# Mutating a nanobody against a LuxR-type helix-turn-helix domain

A lone tyrosine, able both to pack and to hydrogen bond, sits among the helical leucines and glutamines of the binding site. The target is an HTH luxR-type domain-containing protein from Chloroflexota, possibly one domain of it, and the binder is a 124-residue nanobody. Every structure, gain, loss and neutral effect described here is a computational estimate rather than a measurement.

Target sequence: MRKNSLLPNSFSEREQEVFQLLLQGLSNKEIASTLGICQKTVEKHLANIYIKIGASSRAEAIVWYLEKGRDFPT

Starting nanobody: QVQLVESGGGLVQAGGSLKVSCAASGRTFSIAAYAWFRQAPGKEREFVSGIVRGGDTYYADSVKGRFTISRDNTKNTVSLQMDSLKPEDTAVYYCAAVVPNPGGSSGDLFVDYWGQGTQVTVSS

Here is the predicted structure of the unmutated complex.
């Protein structure tokens, strides 16, 4: 498992912001509005995020974080 | 700064139903998602179900179709209705709240807050 090289240190600062809003359930338009960037830029960030975590959709990215994307307490 | 308290665990026969609940307090408006996890003796803690602020729900394959997560924003509670229970569902069930970390020096995207857990036991 290459967890540490993919999370969260693998995400750029902007990718982190995009992913945090994604998990809150914001649409691409809402993310773009919140960050003051265009929707195509959000789409590019999401595409990069999906490649980094091995997801092929928004739903897969959310499930990835909920299931696998963090350390559990011991 | 979120506190979570689970309730509703207990003993139930296979094929039965049980509802566990999680009451959140503190800065509850910061919560991006709630999730349920479970841990059986000698096993790793595993994801069961989640609900994001926007209302979309997510389930592990092993519980899909049998478990239903819901949220009451008025009471700041999240619940997990568990139907068609099997002995392999026996575990301590933990509620978690996922809060965005604004990109601090720790590097984590989110901070997780955990409840104490509630025991669910399914007898055969």
């Amino acid at each position: 498992m290459r967890k540490n090289s993919l999370l969260p240190n693998s995400f750029s600062e902007r990718e982190q912001e995009v992913f945090q809003l994604l998990l809150q359930g914001l649409s691409n338009k809402e993310i773009a509005s919140t960050l003051g960037i265009c929707q195509k830029t959000v789409e590019k960030h999401l595409a990069n995020i999906y490649i980094k975590i091995g997801a092929s959709s928004r739903a897969e990215a959310i499930v990835w974080y909920l299931e696998k994307g963090r350390d559990f307490p011991t | 700064q979120v506190q979570l308290v689970e309730s509703g665990g207990g003993l139930v026969q296979a094929g039965g139903s049980l509802k566990v609940s999680c009451a959140a307090s503190g800065r509850t408006f910061s919560i991006a998602a709630y999730a349920w996890f479970r841990q059986a003796p000698g096993k790793e803690r595993e994801f069961v179900s989640g609900i994001v602020r926007g209302g979309d729900t997510y389930y592990a394959d092993s519980v899909k179709g049998r478990f239903t997560i819901s949220r009451d924003n008025t009471k700041n509670t999240v619940s997990l209705q568990m139907d068609s229970l099997k002995p392999e569902d026996t575990a301590v069930y933990y509620c978690a709240a996922v809060v965005p970390n604004p990109g601090g020096s720790s590097g984590d995207l989110f901070v997780d807050y955990w409840g104490q857990g509630t025991q669910v036991t399914v007898s055969s």

Numbering runs sequentially along each chain, not by an antibody scheme, and all mutations are in the binder. At the start, binder CDR3 lies against target F19, Q20, L23 and the tyrosine, Y65. CDR1 and CDR2 meet target Q24, while the framework rests on target L66, E67, R70, F72 and P73. Each step is built on and compared with the current lead, the best design up to that point.

## Step 1: G50R

G50R makes the nanobody far less likely to bind, by the model. This CDR2 glycine only grazes target L66, and with arginine no reliable pose emerges. A long, charged side chain probably cannot fit so close to the hydrophobic helix face. The starting design remains the lead.

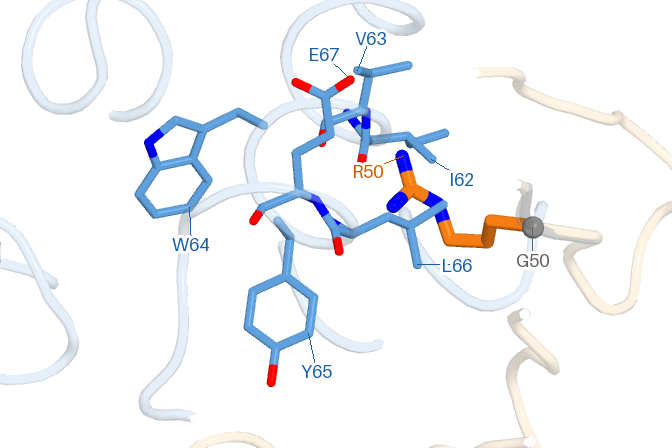
G50R laid onto the earlier pose near target V63, L66 and E67, with the old side chain in gray, the new one in orange and target residues in blue. Throughout, dashed lines are the polar contacts of just the one model drawn; the discussion ignores those that don't recur across predictions.

## Step 2: R53H

R53H is predicted to be tolerated, and the lead is unchanged. In CDR2, the arginine both packs against and hydrogen bonds to target Q24. Histidine keeps only the packing, while binder V52 also comes to touch Q24. The lost hydrogen bond appears dispensable or easily offset.

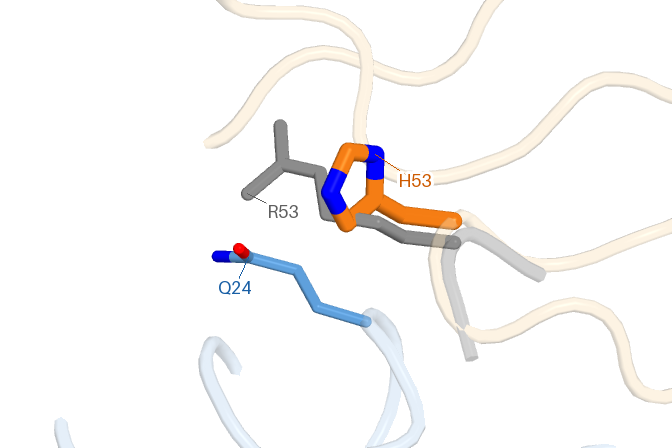
R53H beside target Q24.

## Step 3: V98L

V98L is predicted to be advantageous and is carried forward. The CDR3 valine rests on target L23, whereas leucine reaches target Y65. Binder F110 loses its contact with target F19, and binder D112 no longer packs against target R70. A longer hydrophobic side chain meeting the tyrosine ring plausibly outweighs these losses.

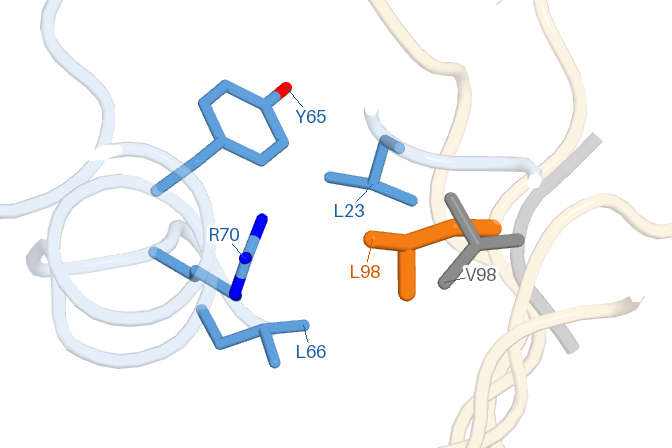
V98L with target L23, Y65, L66 and R70.

## Step 4: L98A/P100A

The CDR3 pair L98A/P100A is predicted to be severely damaging and is dropped. Binder A98 still touches target Y65, but position 100 gives up packing on target Q20 and merely brushes Q24. The pose shifts, adding contacts from binder Y94 to target F72 and from binder D112 to Y65. Reduced hydrophobic bulk or a looser loop could be responsible, and the two mutations cannot be separated.

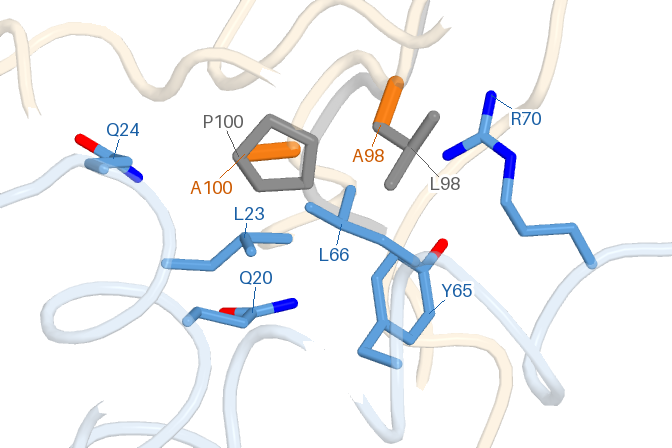
L98A/P100A with target Q20, L23, Q24 and Y65.

## Step 5: A32F/G54T

With A32F/G54T, the modelled likelihood of binding falls sharply, so the V98L lead stands. Binder A32 in CDR1 packs against target Q24, and binder G54 in CDR2 makes a backbone-to-backbone hydrogen bond with it. The double mutant has no dependable pose. Either larger side chain may crowd this spot, or threonine may disfavor a turn that glycine permits.

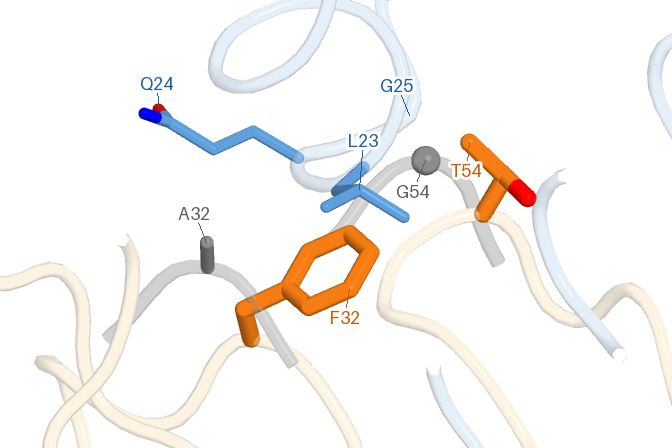
A32F/G54T near target L23, Q24 and G25.

## Step 6: A32S/D112F

A32S/D112F is predicted to be helpful, and both mutations join the lead. Serine keeps the packing of alanine against target Q24. At CDR3 position 112, a salt bridge to target R70 gives way to phenylalanine packing on target Y65, G69 and F72.

The pose shifts, and framework R45 trades packing on F72 for hydrogen bonds to the backbone of G69 and R70. Binder F37 gains G69, while binder W114 leaves target P73. An aromatic ring may suit this patch better than a charge, although neither mutation is tested alone.

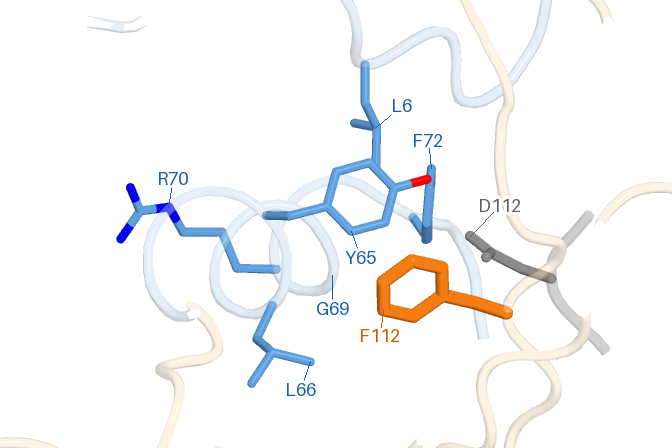
D112F with target Y65, G69, R70 and F72.

## Step 7: Y58F

Y58F is predicted to be harmful and is not kept. The CDR2 tyrosine lies on target A59, I62, V63 and L66, and phenylalanine retains all but L66. Binder R45 also loses its packing on target R70 and its hydrogen bonds to the G69 and R70 backbone. The hydroxyl may help seat the binder, though it has no evident hydrogen bond to the target.

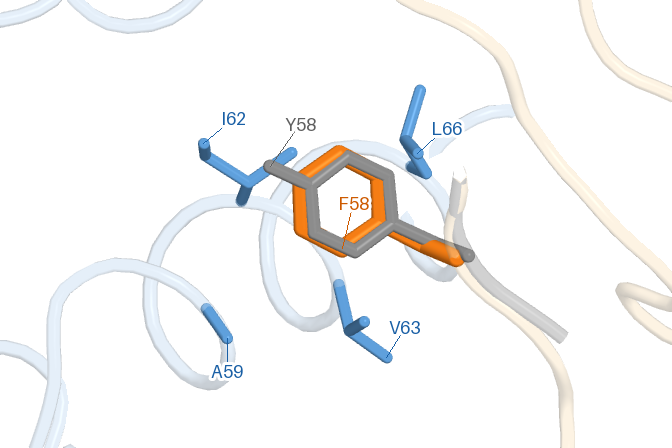
Y58F with target A59, I62, V63 and L66.

## Step 8: G103P

G103P makes binding more likely, by the model, and enters the lead. The CDR3 glycine has no stable target contact, while proline packs against target E17. Elsewhere, binder S32 gains a hydrogen bond to target Q24, V52 packs on Q24, and L98 adds target L23. Proline restricts the backbone, so it may steady the loop as well as supply a contact.

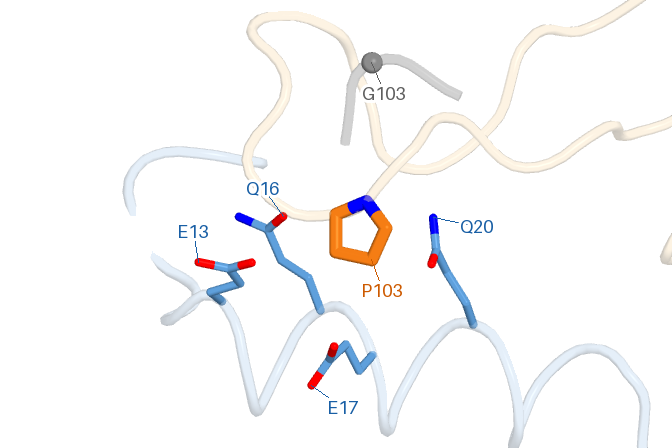
G103P with the old binder laid onto the new pose, near target E13, Q16, E17 and Q20.

## Step 9: Y58F

On the new lead, Y58F is again predicted to be damaging, and tyrosine stays. This time both rings touch the same target residues, A59, I62 and V63. The losses fall on binder L109, which gives up target F11 and a backbone hydrogen bond to target Y65. The local contacts do not explain the preference for tyrosine.

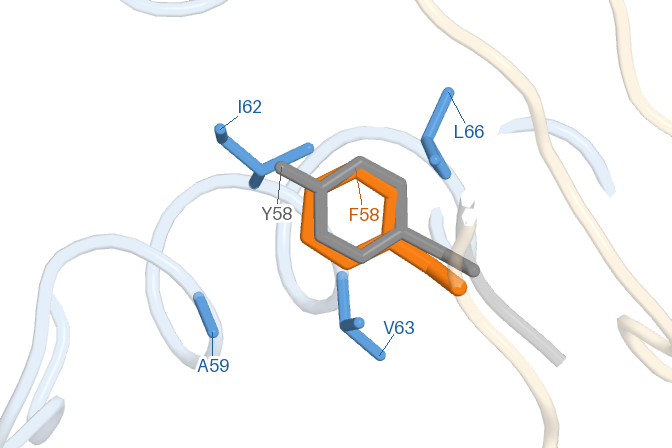
Y58F with target A59, I62, V63 and L66.

## Step 10: Y58A/D108S

Y58A/D108S is predicted to be very harmful and is discarded. Alanine keeps only target V63 from the tyrosine's patch. In CDR3, binder D108 skims target L7, P8, Y65, K68 and F72, whereas serine packs on target L6. The pose moves, forming a salt bridge between binder D56 and target R58 but breaking the bond from binder S32 to target Q24. Losing the ring is a plausible cause, but D108S may contribute.

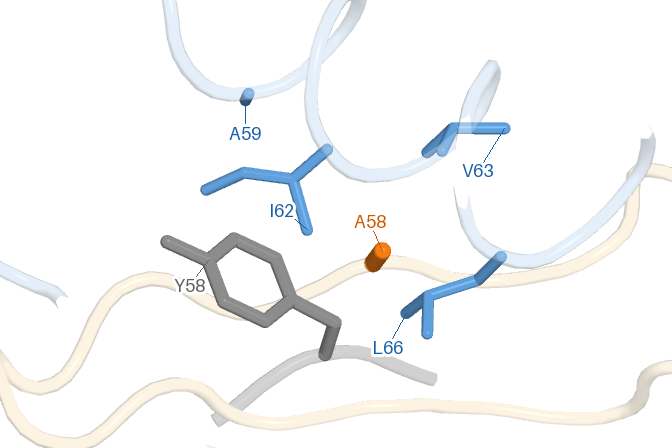
Y58A with target A59, I62, V63 and L66.

## Step 11: L98M

The L98M variant is less likely to bind, by the model, so leucine is retained. Leucine spans target L23, Y65 and L66, while methionine misses L23. Binder V52 also leaves L23, and the hydrogen bonds from binder S32 and R45 to target Q24 and G69 disappear, although binder P100 and F110 gain Q24. Branched leucine may fill the space between the helices better than flexible methionine.

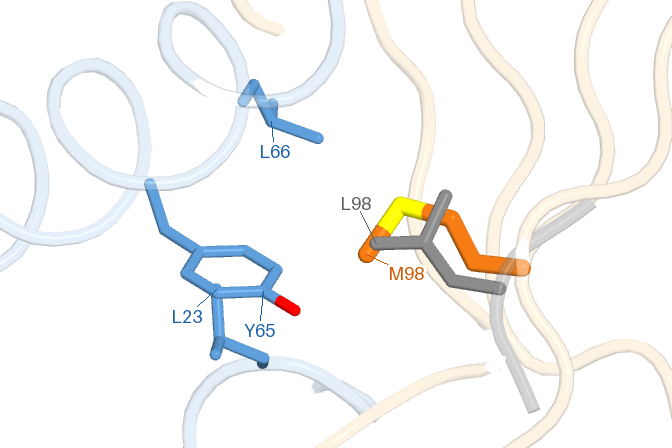
L98M with target L23, Y65 and L66.

## Step 12: D108I

D108I is predicted to be damaging, leaving the lead as it is. The aspartate's glancing contacts, including target K68, give way to no persistent contact at all. Binder R45 loses its hydrogen bonds to the backbone of target G69 and F72. Aspartate may help through charge or loop shape, but such faint contacts do not settle the reason.

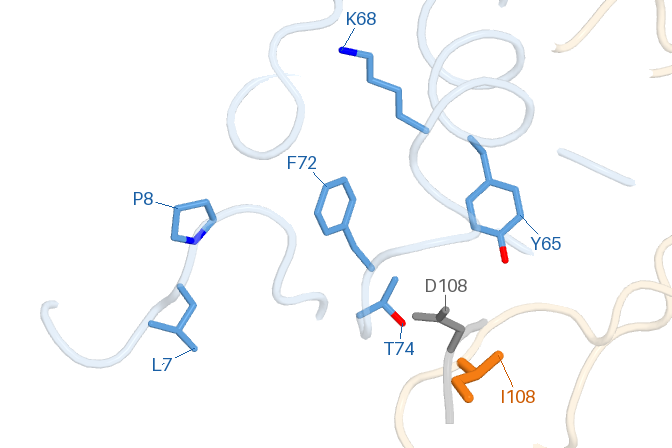
D108I near target L7, P8, Y65, K68 and F72.

## Step 13: R53Q

R53Q is predicted to be harmless but brings no gain, so it is not adopted. In the current lead, the arginine packs on target Q24 and shares a backbone hydrogen bond with it. Glutamine makes only marginal contact. Together with R53H, this suggests that position 53 needs neither arginine's length nor its charge.

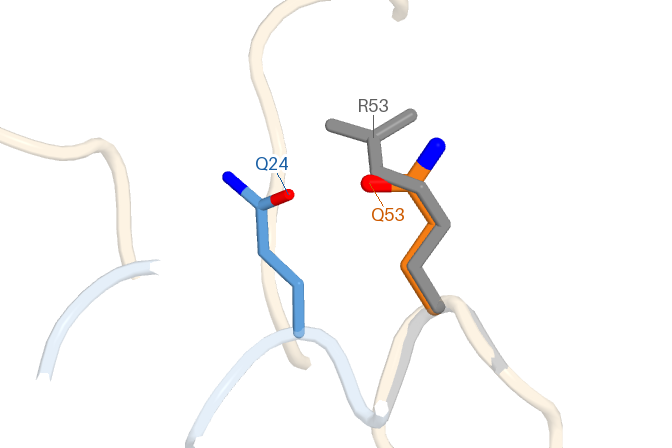
R53Q beside target Q24.

## Step 14: F112P

F112P leaves the nanobody much less likely to bind, by the model, and is rejected. Phenylalanine covers target Y65, K68, G69 and F72. Proline keeps Y65 and G69 but exchanges the others for L6 and L66. As the pose shifts, binder F37 moves from target G69 and R70 to V63 and L66, and the S32 hydrogen bond moves from target Q24 to the L23 backbone. Proline probably both underfills the patch and distorts the base of CDR3.

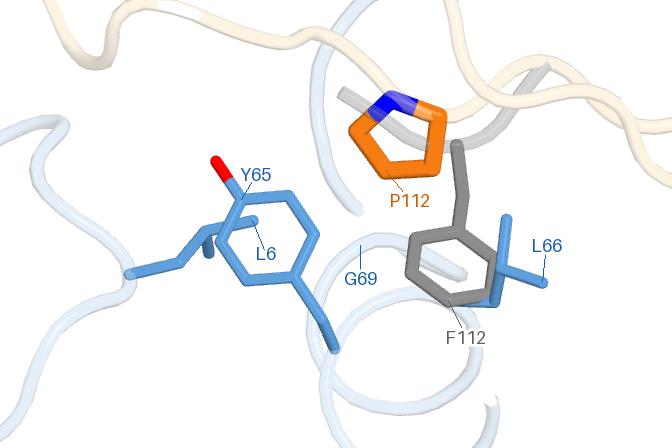
F112P with the old binder laid onto the new pose, near target L6, Y65, L66 and G69.

## Step 15: L109M

L109M is predicted to be tolerated, without displacing the lead. Like the CDR3 leucine, methionine packs on target F11, Q16, F19 and Y65 and keeps backbone hydrogen bonds to Q20 and Y65, though it misses L7. Similar size and hydrophobicity appear sufficient here. Binder R45 loses its bonds to target G69 and F72, so their loss alone is unlikely to explain step 12.

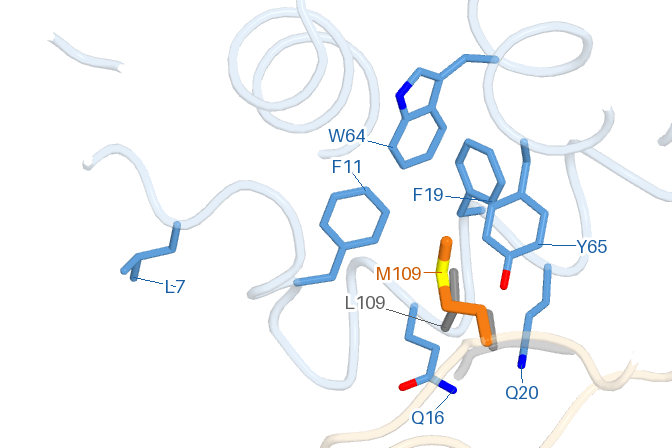
L109M with target L7, F11, Q16, F19, Q20 and Y65.

## Step 16: G104I/L109M

G104I/L109M is about as likely to bind as the lead, by the model, and is set aside. Binder M109 repeats its contacts from step 15. In CDR3, isoleucine at 104 loses the glycine's backbone hydrogen bond to target Q16 and finds no lasting replacement. Since L109M alone is neutral, that bond seems to contribute little.

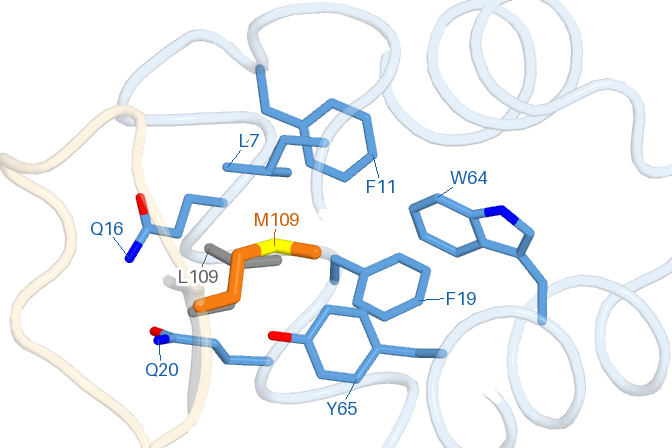
L109M with target L7, F11, Q16, F19, Q20 and Y65.

## Step 17: P103D

P103D is predicted to be harmful, and proline is kept. Aspartate loses the packing against target E17 and makes no steady contact. Binder S32 also loses its bond to target Q24, while binder V52 gains target G25. Repulsion from E17 is possible, but glycine also fares worse than proline, which points to the ring's packing or rigidity.

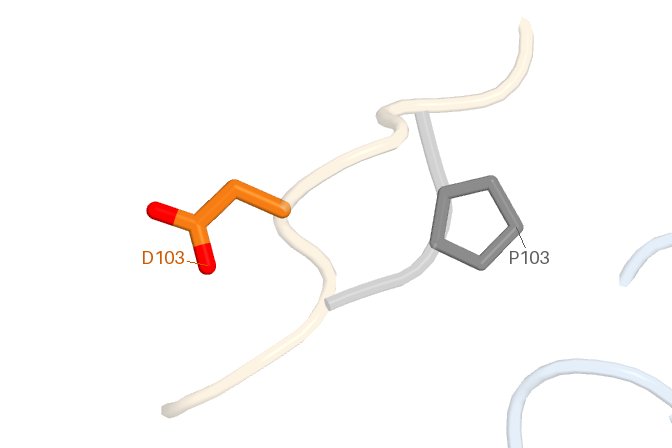
P103D with the old binder laid onto the new pose, with no target residue close enough to be drawn.

## The resulting design and what the target wants

The best design, reached in step 8, carries A32S/V98L/G103P/D112F. By the model, it is far more likely to bind than the starting nanobody, and its interface is predicted with confidence.

Final nanobody: QVQLVESGGGLVQAGGSLKVSCAASGRTFSISAYAWFRQAPGKEREFVSGIVRGGDTYYADSVKGRFTISRDNTKNTVSLQMDSLKPEDTAVYYCAALVPNPPGSSGDLFVFYWGQGTQVTVSS

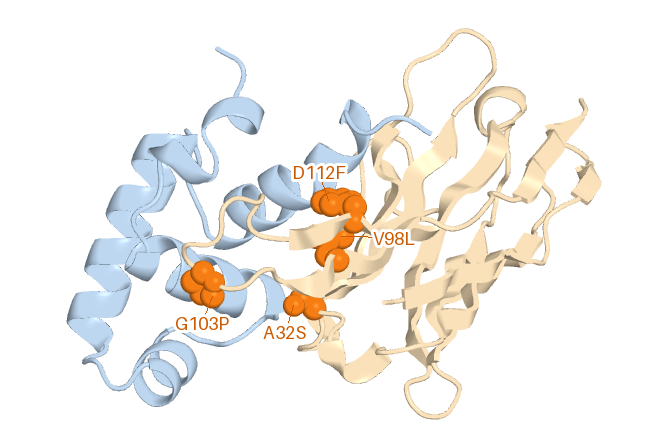
The final complex, with the target in pale blue, the binder in pale orange and side chains that differ from the start as orange spheres.

The predictions favor hydrophobic CDR3 side chains gathered around target Y65. At binder position 98, leucine is preferred to valine or methionine and links Y65 with target L23 and L66. Phenylalanine at 112, introduced together with S32, covers Y65, G69 and F72. Position 109 accepts leucine or methionine against target F11 and F19, and the unmutated F110 completes the cluster.

Around this core, the model favors binder P103 against target E17, Y58 on target A59, I62 and V63, and aspartate over isoleucine at 108. Small residues at binder 32 and 54 appear to suit target Q24, and P100 is best left on target Q20, though this evidence comes from paired mutations. Positions 53 and 104 tolerate the replacements tried.

The predictions argue against arginine at 50, phenylalanine at 58, aspartate at 103 and proline at 112, and against the combinations L98A/P100A, A32F/G54T and Y58A/D108S.